The surface in question belongs to a DUF6054 family protein from Streptococcus. It spans a stretch of beta strand, a neighboring helix and the loops around them, with aromatic, aliphatic and charged side chains lying close together.

The target sequence: MDLRAKQLIGNFSATLEEVTALLKEQLEGKLIFESWRTTTDTKVVLLIFEYYYIVSGGAVFSNSESSSLTIMLTQNPDYQTADLVGSGHGGRMFSEIGQNWSHVLDAEKILYRNGFSNYR

The binder is a nanobody, which starts as: QVQLQESGGGLVQAGGSLRLSCAASGSISRIRRSGWYRQAPGKQRELLASITDDGSTNYADSVKDRFTISRDNAKNTVYLQINSLKPEDTAVYYCNSYKLSPNGVYLLYWGQGTQVTVSS

A model of the two together, with the target as the first chain:
Amino acid sequence: MDLRAKQLIGNFSATLEEVTALLKEQLEGKLIFESWRTTTDTKVVLLIFEYYYIVSGGAVFSNSESSSLTIMLTQNPDYQTADLVGSGHGGRMFSEIGQNWSHVLDAEKILYRNGFSNYR
Amino acid sequence: QVQLQESGGGLVQAGGSLRLSCAASGSISRIRRSGWYRQAPGKQRELLASITDDGSTNYADSVKDRFTISRDNAKNTVYLQINSLKPEDTAVYYCNSYKLSPNGVYLLYWGQGTQVTVSS
């Protein structure tokens, strides 16, 4: 399993708007995209955060890398879900550091505190 | 600004154990995550284990039952206990750490590596 992707299910204790505000307030990445779609009974928001790295020491020869965190929150009358995807691979073998999925874990913690849990 | 020094490597017989240490010095507050990696000759550097500032750990499937990552905050040191060593574990072992700057840029630091050689 790629630990850079998580799927969570919510219990409706918070609205998508409340959760979005908390993610924007508490995540340390730069929000670069936010888009809402609403139909009759379904609401979706897509958020994209960007993170920059400055790398030093060891055998690393690149001094800049970036990663992104994509969050899709979905709600209809039957369920509330969050999809978290971390990507951020600088095209170098060791610049694809497993640490990039830490951004997924940060968002996961916020969601856990707001009524979400592991989907499976 | 953060310096990482690995130690504890060496020559060991198959079936043996070593404890690797990664001592951090300098401006070490706000380290969010540390990890251990290895690189054998002719191979890609691979993530073995990571530990976050809240204590959560993750392991590569290939080493899950034999390796343990831990941290001693009083000594600013992250450890990798490597048990039941096999000749295929022979590699240079590296640690890294992430530090988050106030503007959302991750500062990634690598150590210089420590050699582990497992004889049959």

Numbering is sequential along each chain and follows no antibody scheme. Every structure and outcome here is a computer prediction, with nothing measured. Each round edits the parent sequence, meaning the best design so far.

Problem: Round 1 makes L100K and G104N in the binder's CDR3 loop. The starting design has no reliable placement on the target, so the old contacts are unknown. What do two more polar side chains do?

Solution: They are predicted to stabilize the complex, and both enter the parent sequence. The binder now takes a defined position, with K100 grazing target E28 and N104 grazing target E28 and K30. Such faint contacts hardly explain the gain, and neither edit can be credited alone.

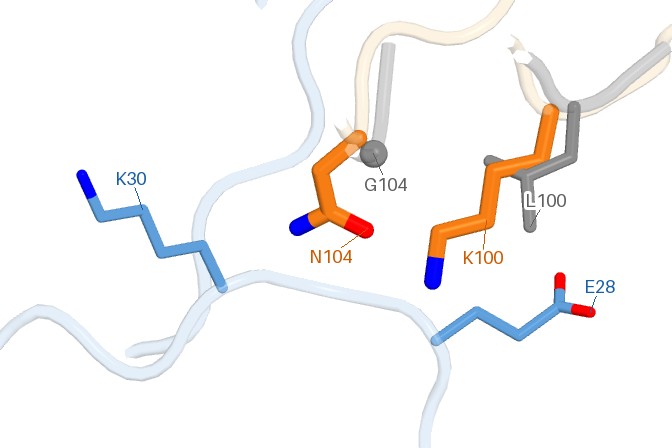
G104N and L100K near target E28 and K30, with the old binder laid onto the new pose, old side chains in gray, new ones in orange and target residues in blue. Only one of the repeated predictions is pictured each time, with dashes for its possible hydrogen bonds; the description keeps to bonds found in a majority of the models.

Problem: Binder T57, in CDR2, brushes K109 on the target helix. How does T57R fare?

Solution: The predicted effect is neutral, and the parent sequence stands. R57 finds no lasting partner. Elsewhere, binder Y98 meets target Q99 and binder Y106 gains a hydrogen bond to target E28, without net benefit.

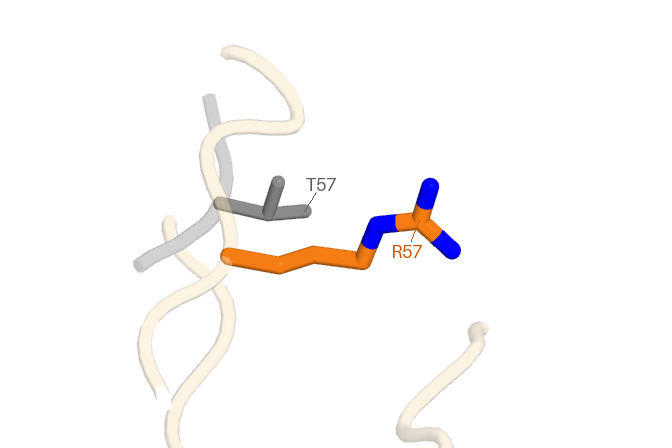
T57R, with no target residue close enough to draw.

Problem: Binder N103, in CDR3, has no stable contact with the target. What follows from N103S?

Solution: The variant is about as likely to bind, by the model, and is set aside. Serine also stays clear of the target, which probably explains the indifference.

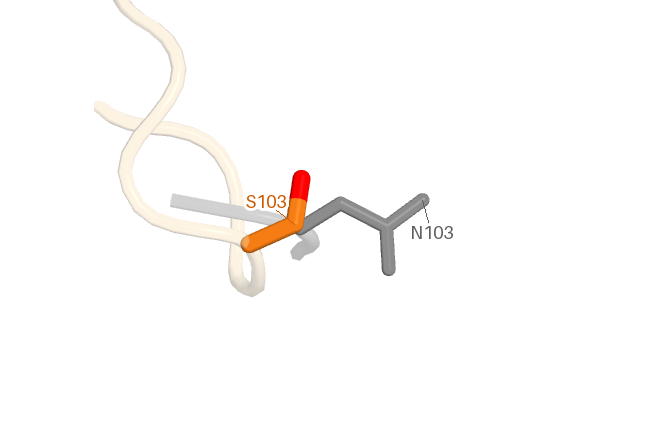
N103S, with no target residue in drawing range.

Problem: Binder N58, in CDR2, rests against L105 on the target helix. What happens when N58D adds a negative charge?

Solution: Predicted stability holds level, so asparagine stays. D58 forms a salt bridge with target K109, and binder R45 meets target F94, but binder Y37 loses its hydrogen bond to target Q99. An exposed ion pair may barely repay the cost of displacing water.

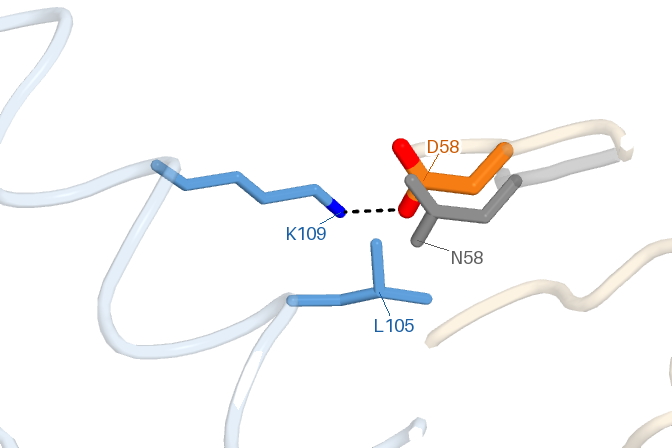
N58D beside target L105 and K109.

Problem: Round 5 puts a charge on binder N103, which has no regular target partner. What does N103D do?

Solution: Its predicted effect is neutral, and it is dropped. D103 remains unengaged. Shifts elsewhere may cancel: binder D54 gains a salt bridge to target K109, for example, while binder Y106 lets go of target E28.

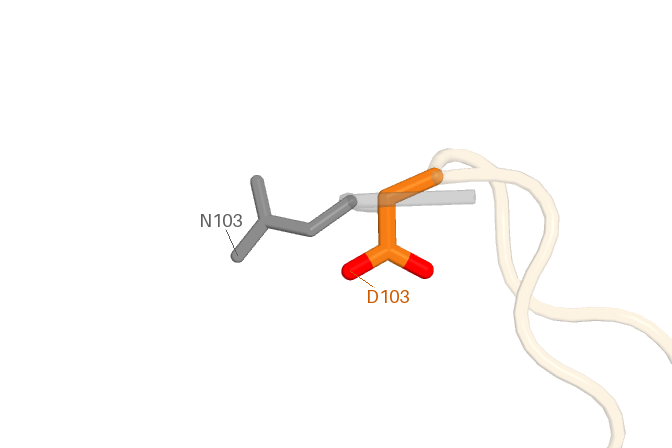
N103D, with no target residue near enough to show.

Problem: Binder K100 only skims target E28. How does K100R, which keeps the positive charge, compare?

Solution: It is no more or less likely to bind, by the model, and lysine remains. R100 lies against target E28 and forms a salt bridge with it. Losses elsewhere, including the bond from binder Y37 to target Q99, may offset this.

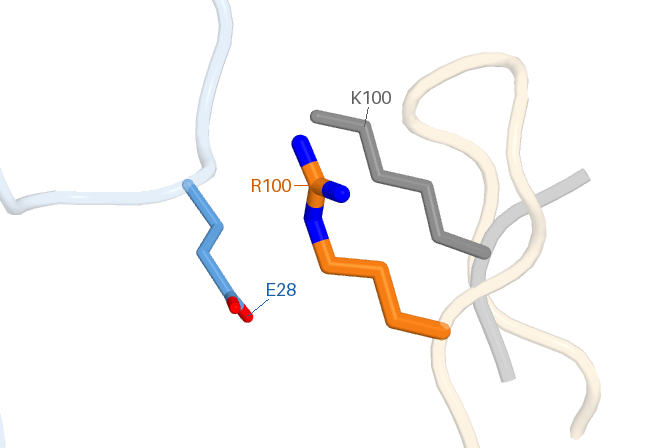
K100R next to target E28.

Problem: Binder Y106, in CDR3, lies against target E28, Y51, Y52 and Y53. It hydrogen bonds to the backbone of E28, and its own backbone pairs with target Y52 and I54. What comes of Y106T?

Solution: The edit is predicted to destabilize the complex and is rejected. The binder can no longer be placed with confidence. Threonine generally suits beta strands, but it is probably too small to replace the ring's packing.

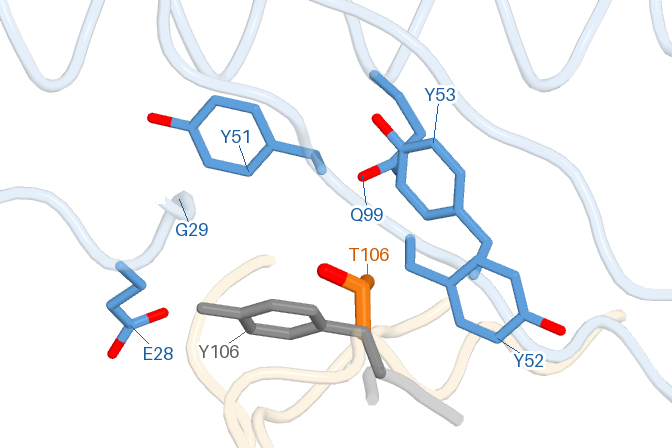
Y106T among target E28, G29, Y51, Y52, Y53 and Q99.

Problem: Binder N58 touches target L105, and binder L107, in CDR3, touches target I54. What if N58Q and L107W enlarge both?

Solution: Together they leave predicted stability about the same, and neither is kept. Each new residue retains the old partner, while binder K100 settles against target E28. The added bulk seems to find little new surface.

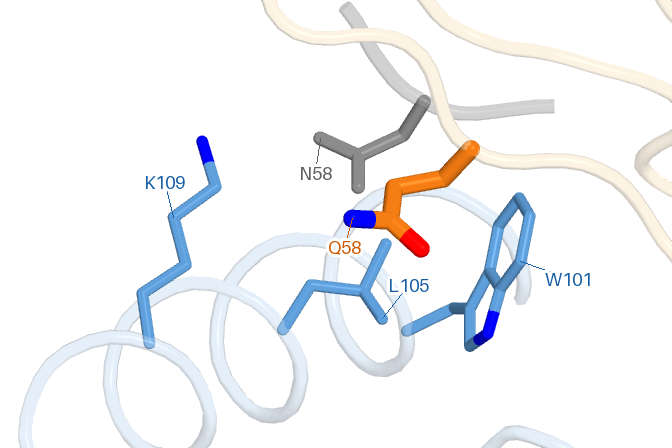
N58Q with target W101, L105 and K109.

Problem: Round 9 combines N58D, at the contact with target L105, and K100H, at the light contact with target E28. How does this pair do?

Solution: The predicted effect is neutral, leaving the parent sequence unchanged. D58 sits against target L105, this time without a salt bridge, and H100 leans on target E28. Both positions appear to tolerate these polar exchanges.

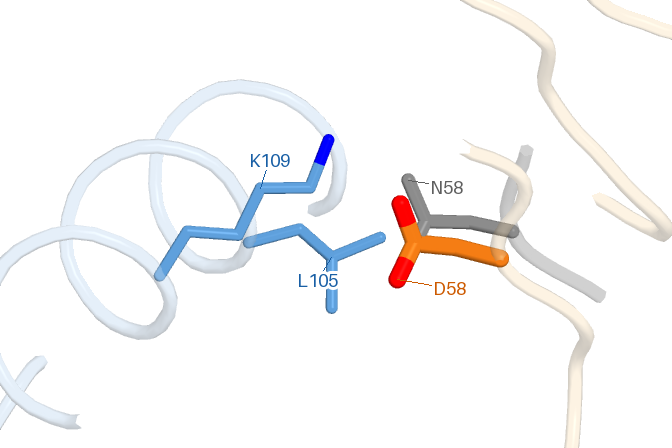
N58D near target L105 and K109.

Problem: Binder R33, in CDR1, forms a salt bridge with target D106, while binder Y109, in CDR3, just reaches target S56. What do R33P and Y109V do together?

Solution: The variant is less likely to bind, by the model, and is discarded. No dependable arrangement of the complex emerges. Proline cannot make the salt bridge and may distort the loop, though a share of the harm could belong to Y109V.

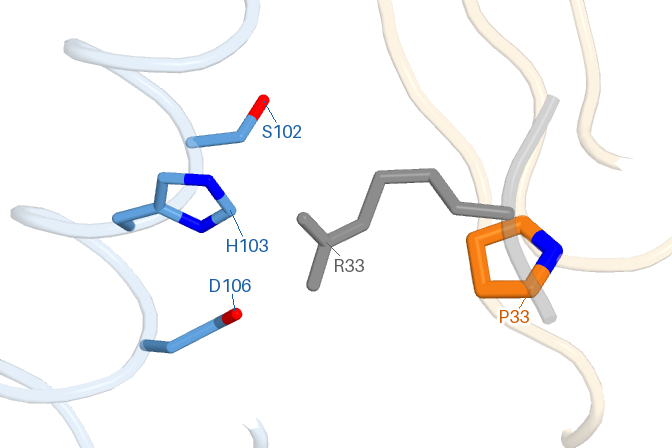
R33P with target S102, H103 and D106, the variant laid onto the earlier design's pose.

Problem: Binder L108, in CDR3, nestles among target Y53, V55 and Q99, and its backbone pairs with target I54 and S56. What is the effect of L108F?

Solution: The predicted effect is negative, so leucine stays. The binder's position becomes uncertain. Both side chains are hydrophobic, which suggests a problem of shape: a rigid ring may crowd this recess and disturb the backbone pairing.

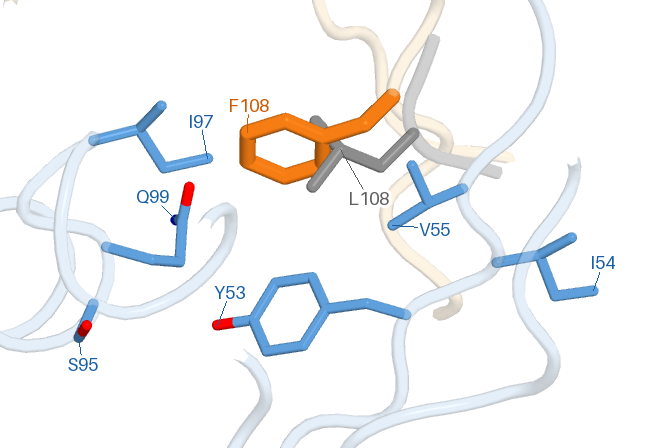
L108F amid target Y53, I54, V55, S95, I97 and Q99.

Problem: Round 12 returns to binder R33 and its salt bridge with target D106. How does R33K fare?

Solution: The complex is predicted to be about equally stable, and arginine is retained. K33 preserves the bridge and hydrogen bonds to target S102. New contacts elsewhere, such as binder D61 with target K6, bring no net gain. Either positive side chain seems able to serve here.

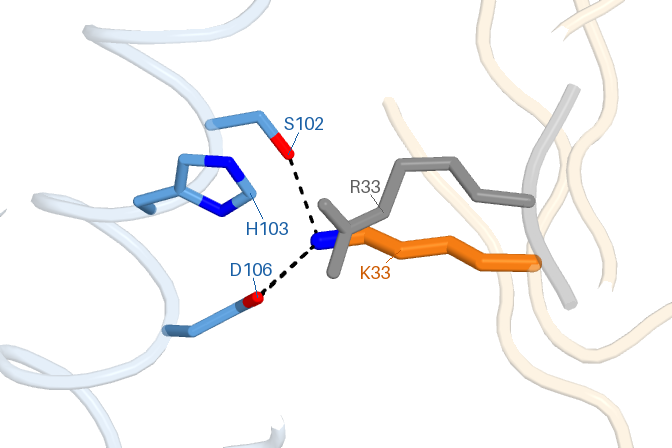
R33K facing target S102, H103 and D106.

Problem: Binder Y106 lies against target E28 and Y51 to Y53, with a hydrogen bond to the E28 backbone. What happens when Y106F removes its hydroxyl?

Solution: The edit is predicted to stabilize the complex and joins the parent sequence. F106 gives up that bond and the packing against target Y52, but still contacts target E28, Y51 and Y53 and keeps the backbone pairing with Y52 and I54. Read alongside Y106T, this suggests that the ring is what matters, and that the hydroxyl may cost more to bury than its bond returns.

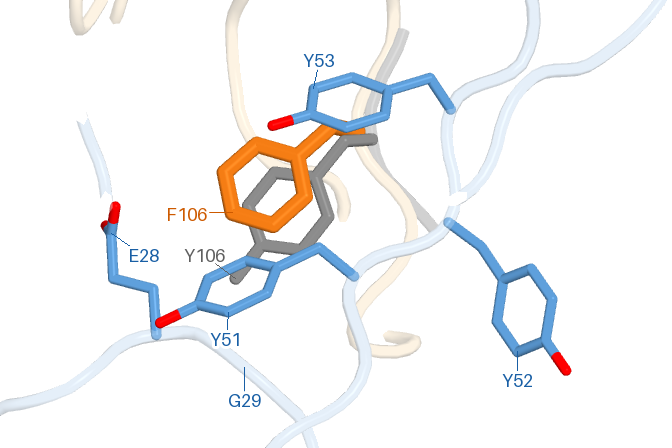
Y106F with target E28, G29, Y51, Y52 and Y53.

Problem: Binder Y98, in CDR3, rests on target Y53. What does the same exchange, Y98F, do here?

Solution: The predicted effect is neutral, and tyrosine stays. F98 makes only glancing contact with target Q99 and S102, while binder R33 gains a hydrogen bond to the S102 backbone. The value of a hydroxyl evidently depends on its surroundings.

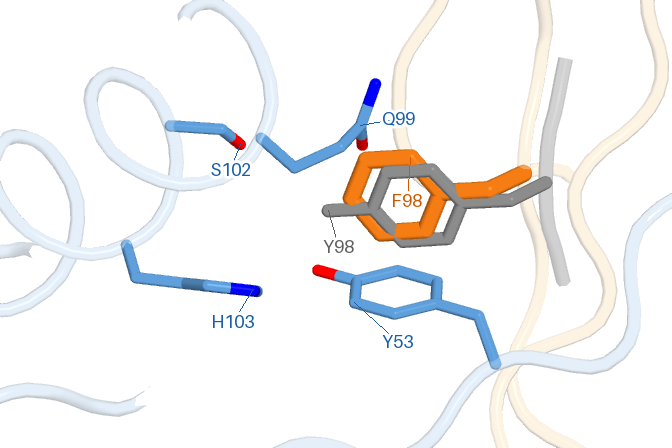
Y98F near target Y53, Q99, S102 and H103.

Problem: In the current parent sequence, binder K100 lies along target E28 and hydrogen bonds to its backbone. What follows when K100D reverses the charge?

Solution: Binding becomes less likely, by the model, and the edit is rejected. D100 brings a negative charge close to target E28. Repulsion probably outweighs a new contact between binder W110 and target F94.

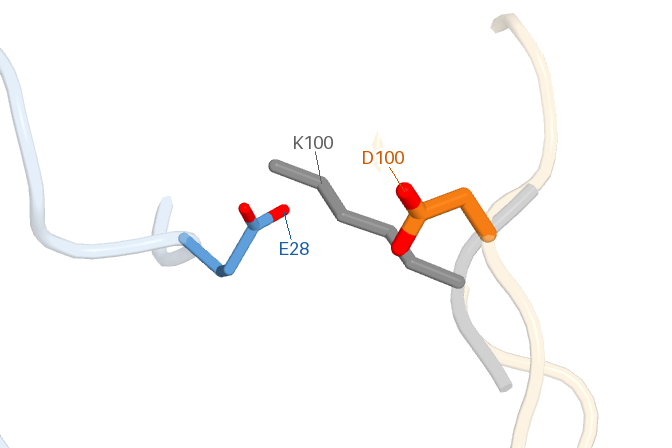
K100D beside target E28.

Problem: Binder Y59, in CDR2, grazes target W101, and binder F106 covers target E28, Y51 and Y53. How do Y59L and F106D fare together?

Solution: Their predicted effect is negative, and neither is carried forward. L59 still grazes target W101. The new aspartate keeps the backbone pairing and touches target Y53, but loses Y51 and sits near the like charge of E28. It is the likelier cause, although the edits are not tested separately.

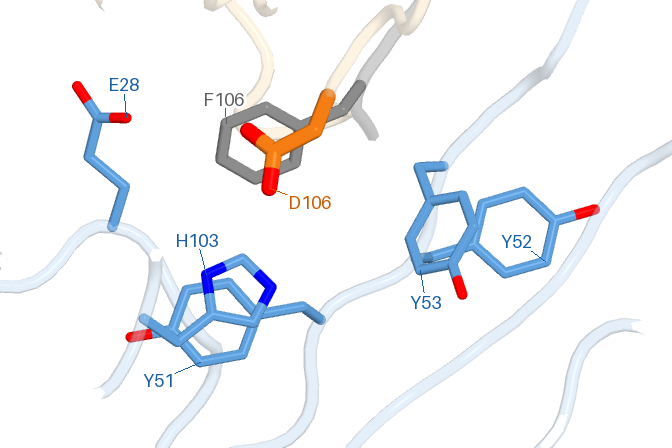
F106D among target E28, Y51, Y52, Y53 and H103.

Problem: Binder N58 still rests against target L105. What does an aromatic ring, N58F, do there?

Solution: It is predicted to stabilize the complex greatly, and it enters the parent sequence. F58 contacts both L3 and L105 of the target. Binder R33 and S50 now press against target W101, and R33 bonds to the backbone of target S102, though binder L47 leaves target G98. The ring plausibly covers a hydrophobic patch that asparagine, aspartate and glutamine make little use of.

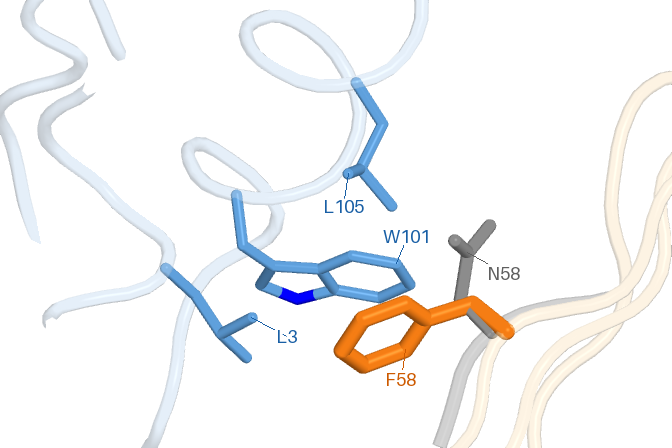
N58F with target L3, W101 and L105.

Problem: Binder K100 contacts target E28 and bonds to its backbone. What happens when K100L restores the starting residue?

Solution: The variant is about as likely to bind, by the model, so lysine stays. L100 lies against target E28 without the hydrogen bond, and binder V105 gains contact with target Y53 as binder Y98 loses it. A positive charge thus seems dispensable in this background. That hints at a role for G104N in the first round, but does not establish one.

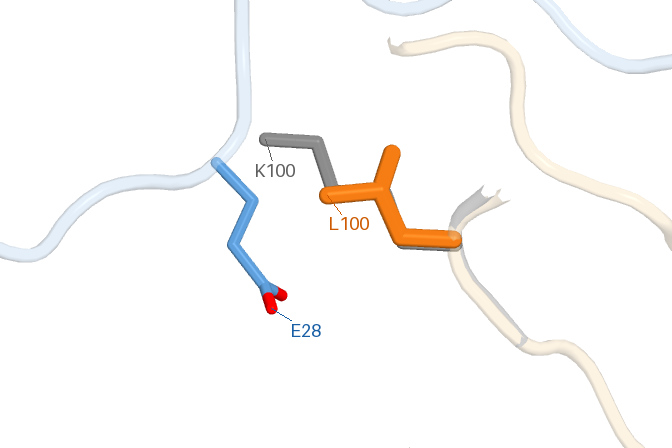
K100L next to target E28.

The best design overall carries N58F, L100K, G104N and Y106F. It is far more likely to bind than the starting nanobody, by the model, and its interface is predicted with moderate confidence.

Its sequence: QVQLQESGGGLVQAGGSLRLSCAASGSISRIRRSGWYRQAPGKQRELLASITDDGSTFYADSVKDRFTISRDNAKNTVYLQINSLKPEDTAVYYCNSYKKSPNNVFLLYWGQGTQVTVSS

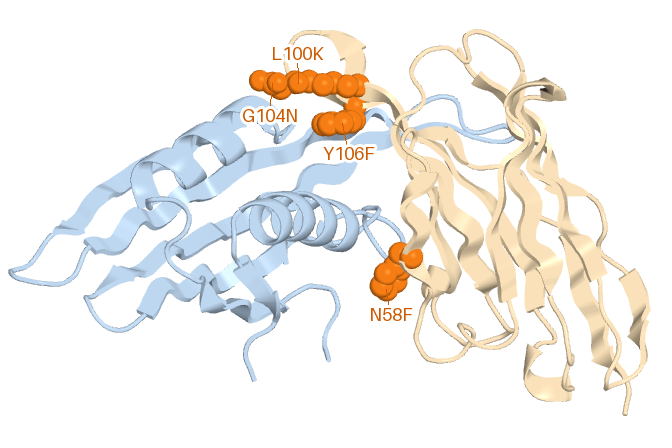
The whole final complex, with the target in pale blue, the binder in pale orange and the side chains that differ from the start as orange spheres.

What, then, does this target want? The predictions favor a CDR3 that runs alongside its strand, with the backbone of binder F106, L108 and the adjoining framework residue W110 pairing with target Y52, I54 and S56. Binder position 106 does best with an aromatic ring, phenylalanine ahead of tyrosine, while position 108 prefers leucine to phenylalanine.

On the helix side, they favor a hydrophobic ring at binder position 58, reaching target L3 and L105, and are equally content with arginine or lysine at binder position 33, opposite target D106. In the final model, binder L47 and S50 also cover target W101, and binder D54 and S56 engage target K109, though no round tests those positions.

The predictions argue against acidic residues at binder positions 100 and 106, near target E28, against a small side chain at 106, and possibly against proline at 33. Extra salt bridges bring no clear predicted benefit here. The gains that can be traced to single edits come from well-placed nonpolar rings, with the backbone pairing left intact.